Side-chain changes in a minibinder designed against ribosome-binding factor A

The starting design was a 67-residue minibinder whose two helices, joined by a short loop, lay across strands and helices of ribosome-binding factor A from an FCB group bacterium. All structures and binding effects described here were computed rather than measured.

Target sequence: MTEHDLPKVKDVIEQTLRERCGDVFELIAVRPDFDQYGDEILVIKAIFNEDRLGAQRTSGLIRHLRPKLAEVGTEAFPIISFIAKSELRDRDLEAFRSY

Starting design: EKEREEEEEEEEEEELEELLDDLRTLIKILIYLIRKEEKGKSRKQEIEEKKVILILIKELLKELLRA

On the binder's first helix, Glu18 and Asp22 formed salt bridges with target Arg63, while Thr25, Lys28, Ile29 and Tyr32 covered a hydrophobic patch of target Ile41, Ile62, Phe77 and Ile79. In the loop, Lys36 paired with target Asp33 and Glu38 with target Lys45. On the second helix, Glu49 engaged target Lys45, Ser81 and Ile83, and Val52 and Leu56 rested against target Phe82. Each mutant was made from, and compared with, the best binder so far, termed the baseline.

(1) Glu38→Ala with Glu49→Asp was predicted to strongly disfavor complex formation. Both glutamates had formed salt bridges with target Lys45, and Glu49 had also hydrogen-bonded to target Ser81. The mutant could not be placed reliably on the target. Alanine lacks the charge and aspartate has a shorter reach, so weaker pairing with that lysine was a plausible cause.

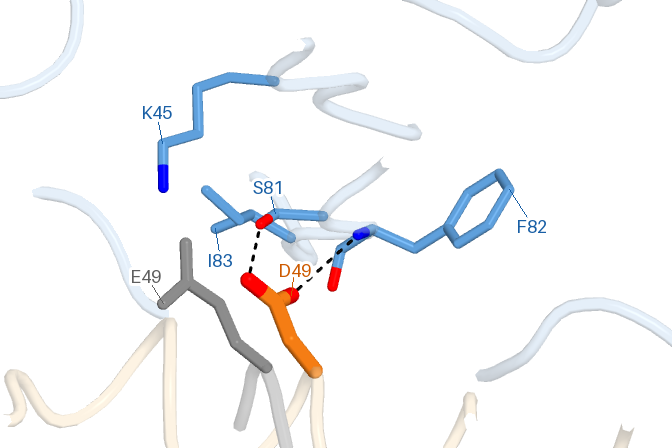
Glu49→Asp beside target Lys45, Ser81 and Ile83, with the old side chain gray, the new one orange and target residues blue. Throughout, dashed lines are the polar contacts of just the one model drawn; the text follows the consensus of the predictions, so the two can differ.

(2) For Leu26→Phe, Lys28→Leu, Gln45→Arg and Leu60→Val, the prediction in short was much worse binding. The original leucines had touched target Ser59, Lys28 had lain on target Phe77, and Gln45 had met target Ile83, Leu88 and Phe96. No dependable complex emerged, and the loss could not be assigned to any one change.

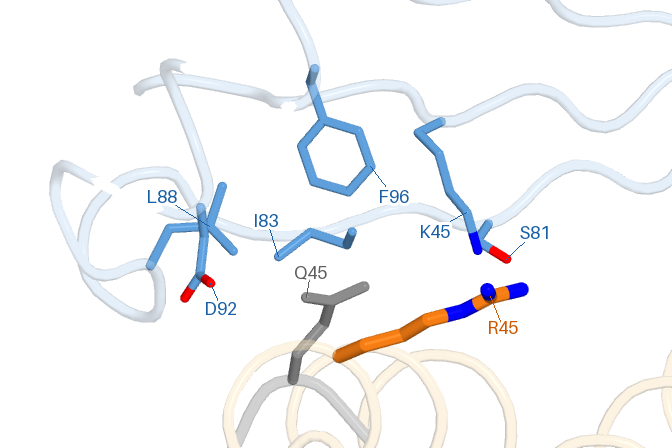
Gln45→Arg, superimposed on the baseline pose, near target Ile83, Leu88 and Phe96.

(3) Glu18→Leu with Leu60→Lys was flagged for a large predicted loss of affinity. The first change removed an acid paired with target Arg63, and the second put a charge where leucine had rested on target Ser59. Either could have mattered, but the mutant's placement was too uncertain to tell.

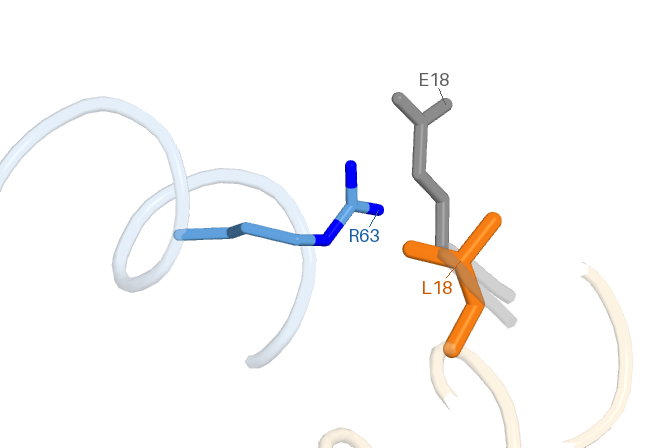
Glu18→Leu beside target Arg63.

(4) The Leu26→Lys and Glu48→Trp mutant was computed to be highly detrimental. Leu26 had contacted target Ser59, while Glu48 had hydrogen-bonded to the backbone of target Ala84 and sat near the like-charged target Glu87. Any relief of that repulsion was apparently outweighed, although no trustworthy structure showed how.

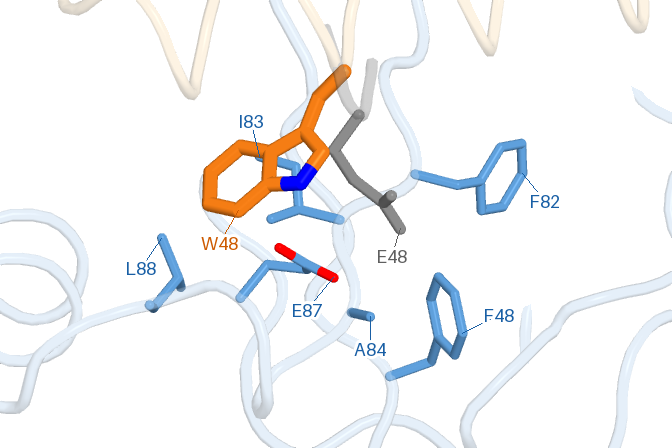
Glu48→Trp near target Ile83, Ala84 and Glu87.

(5) Thr25→Asn with Lys28→Arg was predicted to favor complex formation. Asn25 kept threonine's contacts with target Ile62 and Phe77. Arg28 still lay against target Phe77 and added a salt bridge to target Asp35. Its long side chain and flat guanidinium group may suit a site with both an aromatic ring and an acid, though neither change was tested alone. Elsewhere, binder Arg43 paired with target Asp92, while the loop lost its salt bridges. This mutant became the baseline.

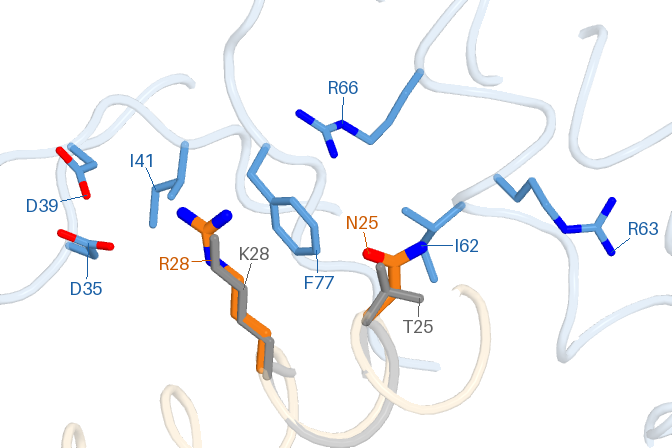
Thr25→Asn and Lys28→Arg among target Asp35, Ile62 and Phe77.

(6) The overall prediction for Arg43→Trp, Gln45→Tyr, Glu48→Lys and Glu49→Asp was worse binding. Trp43 traded the salt bridge with target Asp92 for contact with target Phe96, Tyr45 hydrogen-bonded to target Asp92, and Lys48 paired with target Glu87. However, Asp49 held only target Ser81, losing target Lys45 and Ile83, and binder Val52 left target Phe82. These losses may have outweighed the additions.

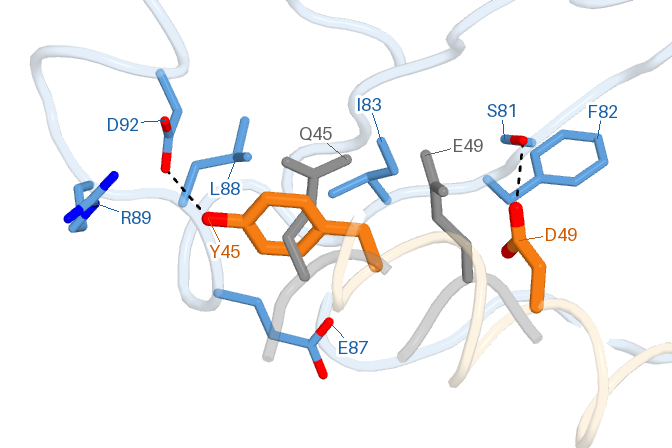
Gln45→Tyr and Glu49→Asp near target Ser81, Ile83, Glu87 and Asp92.

(7) Modelling of Asp22→Asn, Arg28→Lys, Arg43→Leu and Leu56→Val flagged a steep drop in affinity. The first three positions had formed salt bridges with target Arg63, Asp35 and Asp92, respectively, and Leu56 had met target Ala55, Thr58 and Phe82. No reliable arrangement was found, perhaps because charge pairing and packing were disturbed together.

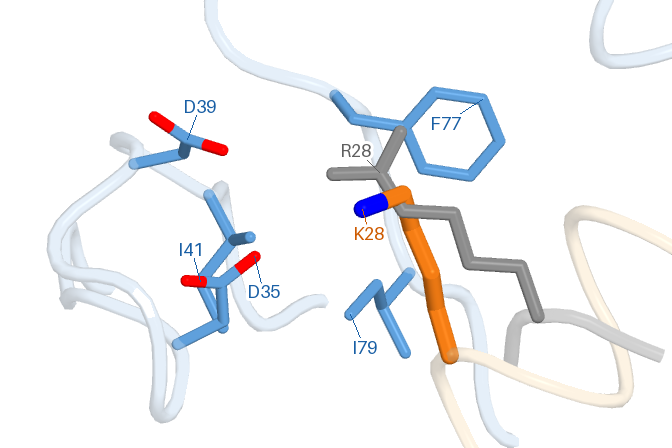
Arg28→Lys near target Asp35, Asp39 and Phe77.

(8) Glu18→Gln, Asp22→Leu, Tyr32→Trp and Glu48→Arg together were severely detrimental in the prediction. The changes removed both acids facing target Arg63, enlarged the ring lying on target Asp35, Ile41 and Ile79, and reversed the charge near target Glu87. The new contacts could not be established, but the result fitted a need for acidic partners at target Arg63.

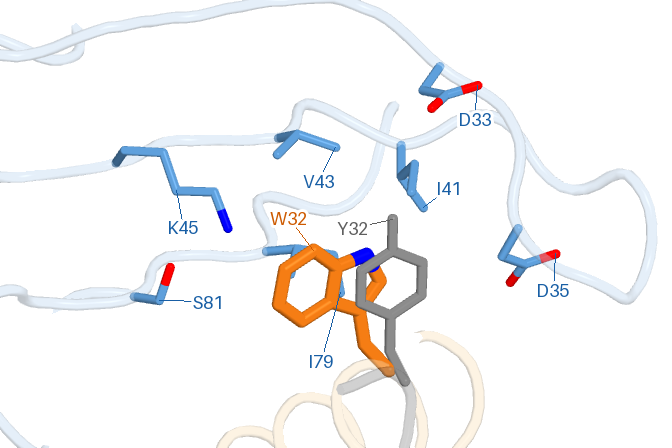
Tyr32→Trp, overlaid on the baseline pose, near target Asp35, Ile41 and Ile79.

(9) Glu48→Asn with Glu49→Thr was expected to disfavor complex formation. Asn48 replaced a like-charge approach to target Glu87 with a hydrogen bond. Thr49 still touched target Ser81 but lost the hydrogen bond to it, the salt bridge to target Lys45 and the contact with target Ile83. The short, neutral threonine therefore seemed the likelier cause.

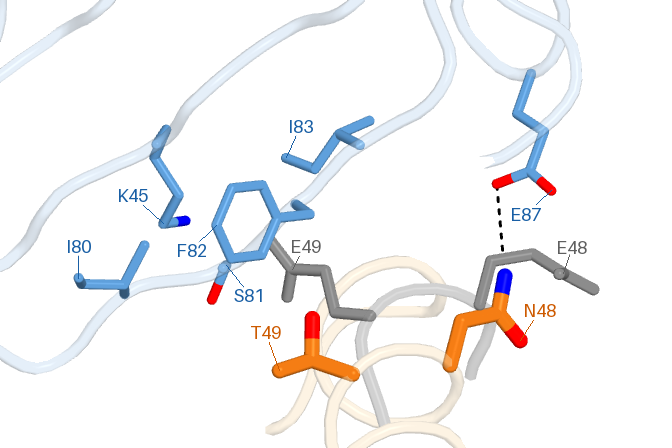
Glu48→Asn and Glu49→Thr near target Lys45, Ser81, Ile83 and Glu87.

(10) In brief, Arg35→Thr, Glu48→Lys, Leu56→Ile and Glu59→Phe gave better predicted binding. Thr35 added a hydrogen bond to target Gln36, and Lys48 turned repulsion from target Glu87 into a salt bridge. Ile56 kept target Ala55 and Phe82 while exchanging target Thr58 for Ser59. Phe59 spread over target Ala55, Gln56 and Ser59, where glutamate had reached only the alanine. The loop also regained its salt bridges to target Asp33 and Lys45. Charge matching and broader packing may both have helped, and all four changes passed into the new baseline.

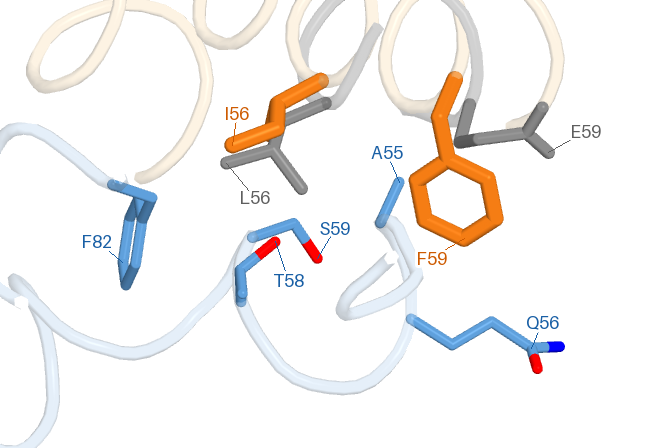
Leu56→Ile and Glu59→Phe against target Ala55, Gln56, Ser59 and Phe82.

(11) Ile29→Ser with Leu33→Phe was marked as a predicted loss of affinity. Ile29 had nestled against target Ile62, Phe77 and Ile79, which the small, polar serine only grazed. Phe33 gained contact with target Ile79, but binder Val52 and Ile56 both left target Phe82. The added ring apparently did not make up for poorer coverage of the hydrophobic surface.

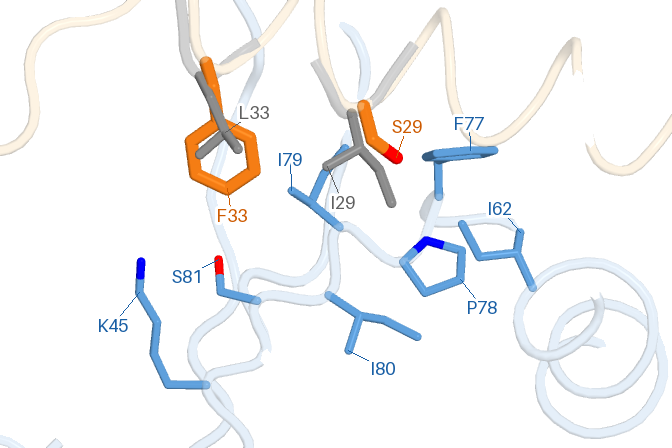
Ile29→Ser and Leu33→Phe near target Ile62, Phe77, Ile79 and Ser81.

(12) The computed verdict on Gln45→Phe with Glu49→Asp was strongly detrimental. Gln45 had only brushed the target in this baseline, whereas Glu49 had engaged target Lys45, Ser81 and Ile83. The mutant had no well-defined bound position. The shortened acid was suspect, given the contacts aspartate had lost in mutant 6.

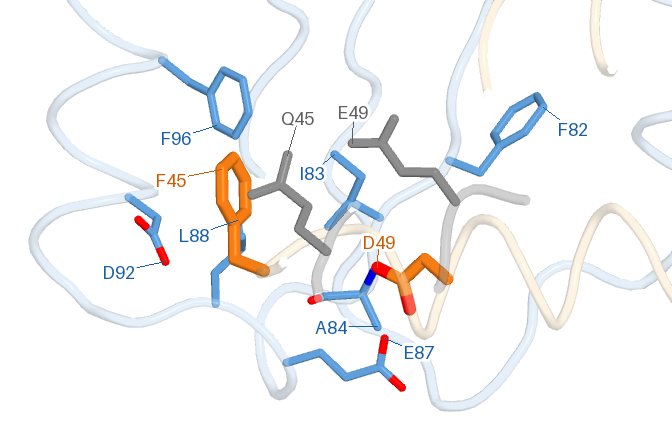
Gln45→Phe and Glu49→Asp, superimposed on the baseline pose, near target Ile83, Leu88 and Phe96.

(13) Glu15→Ile with Gln45→Phe was predicted to leave complex formation essentially unaffected. Position 15 made no lasting contact before or after. Phe45 settled against target Ile83, Glu87, Leu88, Asp92 and Phe96, but binder Thr35 and Lys36 lost hydrogen bonds and Glu38 lost its salt bridge, possibly cancelling the benefit. Tolerance of Phe45 here further implicated Asp49 in mutant 12. The baseline was retained.

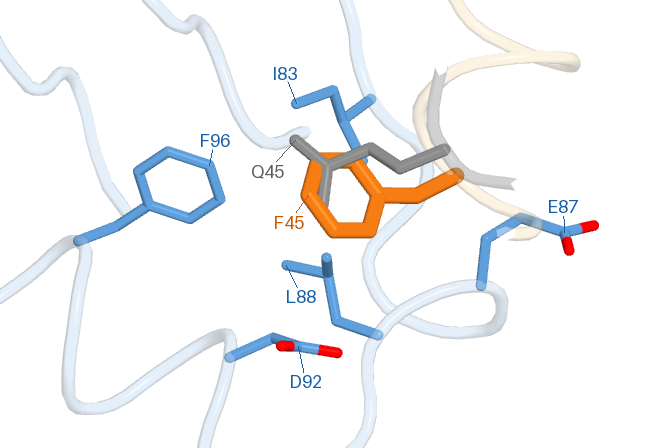
Gln45→Phe among target Ile83, Glu87, Leu88, Asp92 and Phe96.

(14) For Glu5→Gly, Ile29→Val, Lys36→Gln and Phe59→Tyr, the prediction amounted to little change in binding. Position 5 had no persistent partner, and Tyr59 reproduced the phenylalanine contacts. Val29 retained only target Ile79, while Gln36 gave up the links to target Asp33 and the Phe34 backbone. A smaller hydrophobic residue at 29 and a less engaged loop thus appeared tolerable in this combination, which was not carried forward.

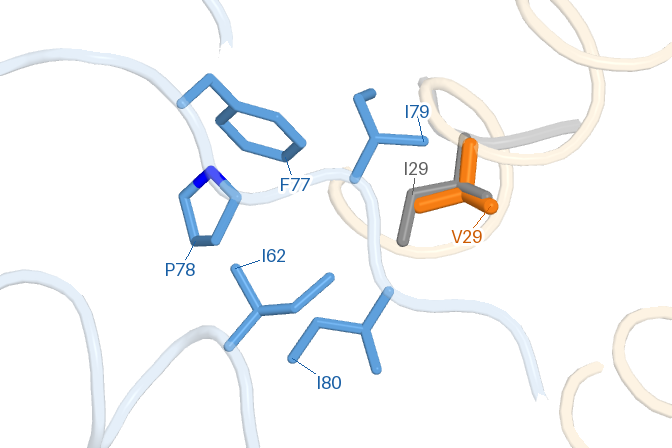
Ile29→Val near target Ile62, Phe77 and Ile79.

(15) Asp21→Glu with Val52→Ile was flagged for a large loss of modelled affinity. The longer Glu21 reached target Arg63, which aspartate had scarcely met, but Ile52 lost valine's contact with target Phe82. The site may have lacked room for a larger side chain, although the contacts did not explain so large an effect.

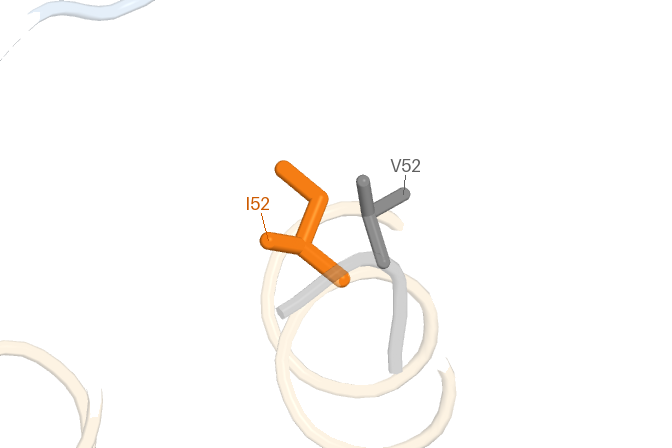
Val52→Ile, with the baseline binder overlaid on the mutant pose and no target residue near enough to draw.

(16) The Ile34→Gln and Gln45→Phe mutant was computed to be detrimental. Phe45 again met target Ile83, Leu88 and Phe96, but the loop lost its links to target Asp33, Phe34 and Lys45. Neither residue at position 34 touched the target consistently. Comparison with mutant 13 suggested an indirect cost of Gln34, perhaps through the binder's own packing.

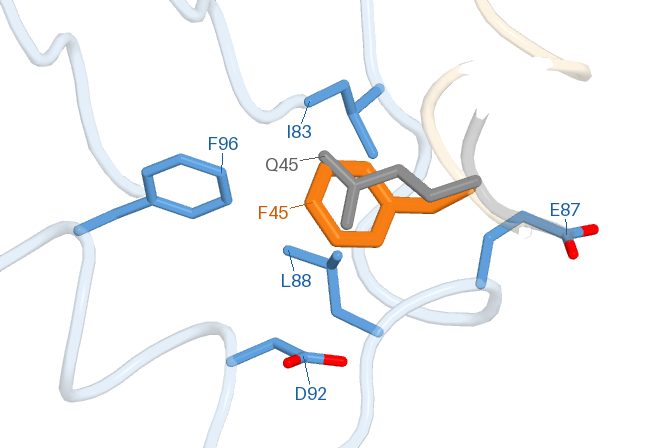
Gln45→Phe beside target Ile83, Leu88 and Phe96.

(17) Ile29→Ser with Gln45→Phe was predicted to greatly disfavor complex formation. The binder shifted on the target, Ser29 only skimmed the patch that isoleucine had covered, and Phe45 found no stable partner. Binder Arg28 also came near the like-charged target Arg66. Together with mutants 11 and 14, this suggested that position 29 needed a hydrophobic side chain.

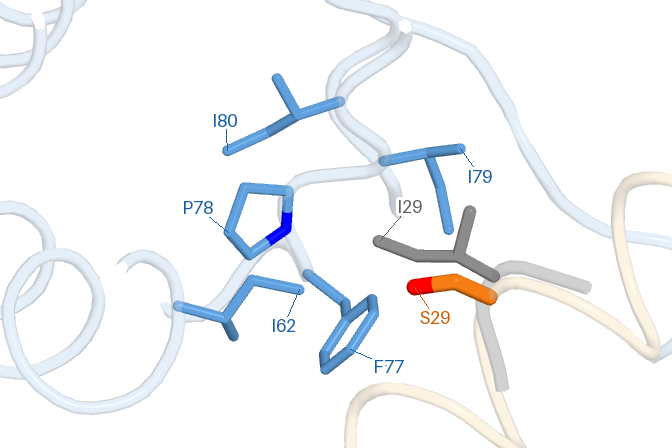
Ile29→Ser near target Ile62, Phe77, Pro78 and Ile79.

(18) The prediction for Asp21→Phe, Leu26→His, Thr35→Leu and Glu49→Val was, in short, much worse binding. Asp21 and Leu26 had made only marginal contacts, but Thr35 had hydrogen-bonded to target Gln36 and Glu49 had paired with target Lys45 and Ser81. Leucine and valine cannot supply those polar interactions, which may be why no convincing complex was obtained.

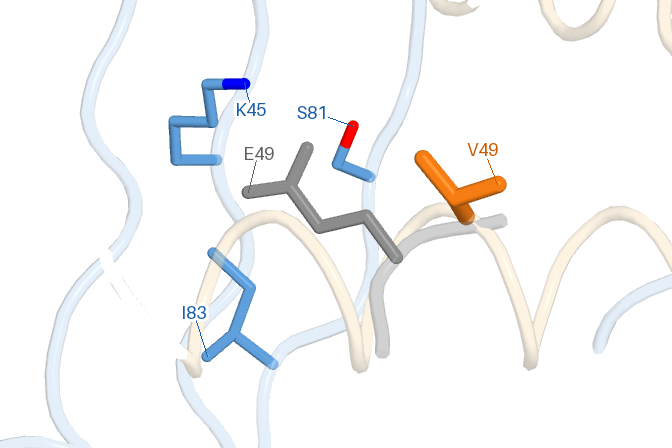
Glu49→Val, overlaid on the baseline pose, near target Lys45, Ser81 and Ile83.

The best design overall was mutant 10, which carried Thr25→Asn, Lys28→Arg, Arg35→Thr, Glu48→Lys, Leu56→Ile and Glu59→Phe. It was predicted to bind better than the starting design, and its interface was modelled with confidence.

Final design: EKEREEEEEEEEEEELEELLDDLRNLIRILIYLITKEEKGKSRKQEIKEKKVILIIIKFLLKELLRA

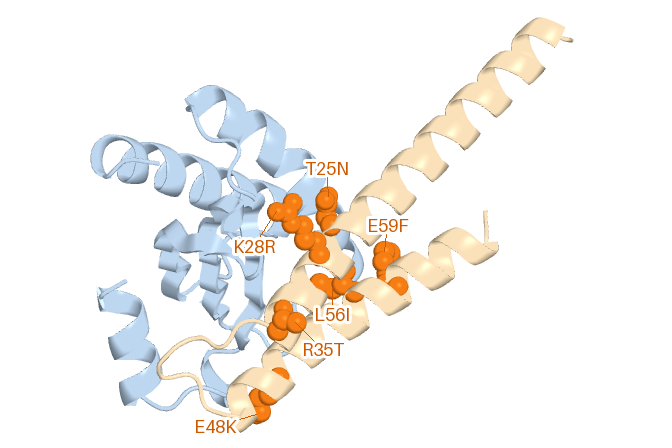
The final complex, with the target pale blue, the binder pale orange and side chains differing from the start shown as orange spheres.

Taken together, the predictions favored a hydrophobic center bordered by matched charges. On the binder's first helix, this meant an aliphatic residue at 29, with Asn25 and Tyr32 alongside, over target Ile41, Ile62, Phe77 and Ile79. Acids at 18 and 22 faced target Arg63, arginine at 28 spanned target Asp35 and Phe77, and threonine at 35 hydrogen-bonded to target Gln36. On the second helix, the favored pattern was glutamate at 49 for target Lys45 and Ser81, lysine at 48 for target Glu87, and valine at 52 for target Phe82. Hydrophobic residues at 56, 59 and 60 covered the target helix around Ala55 and Ser59.

The predictions disfavored every mutant that shortened or neutralized binder Glu49, placed serine at 29, removed an acid at 18 or 22, or replaced Leu26, Val52 or Leu60. Extra aromatic contact at binder position 45 brought no net predicted gain. Because changes were always made in combination, these preferences remained inferences, best supported at positions 29 and 49.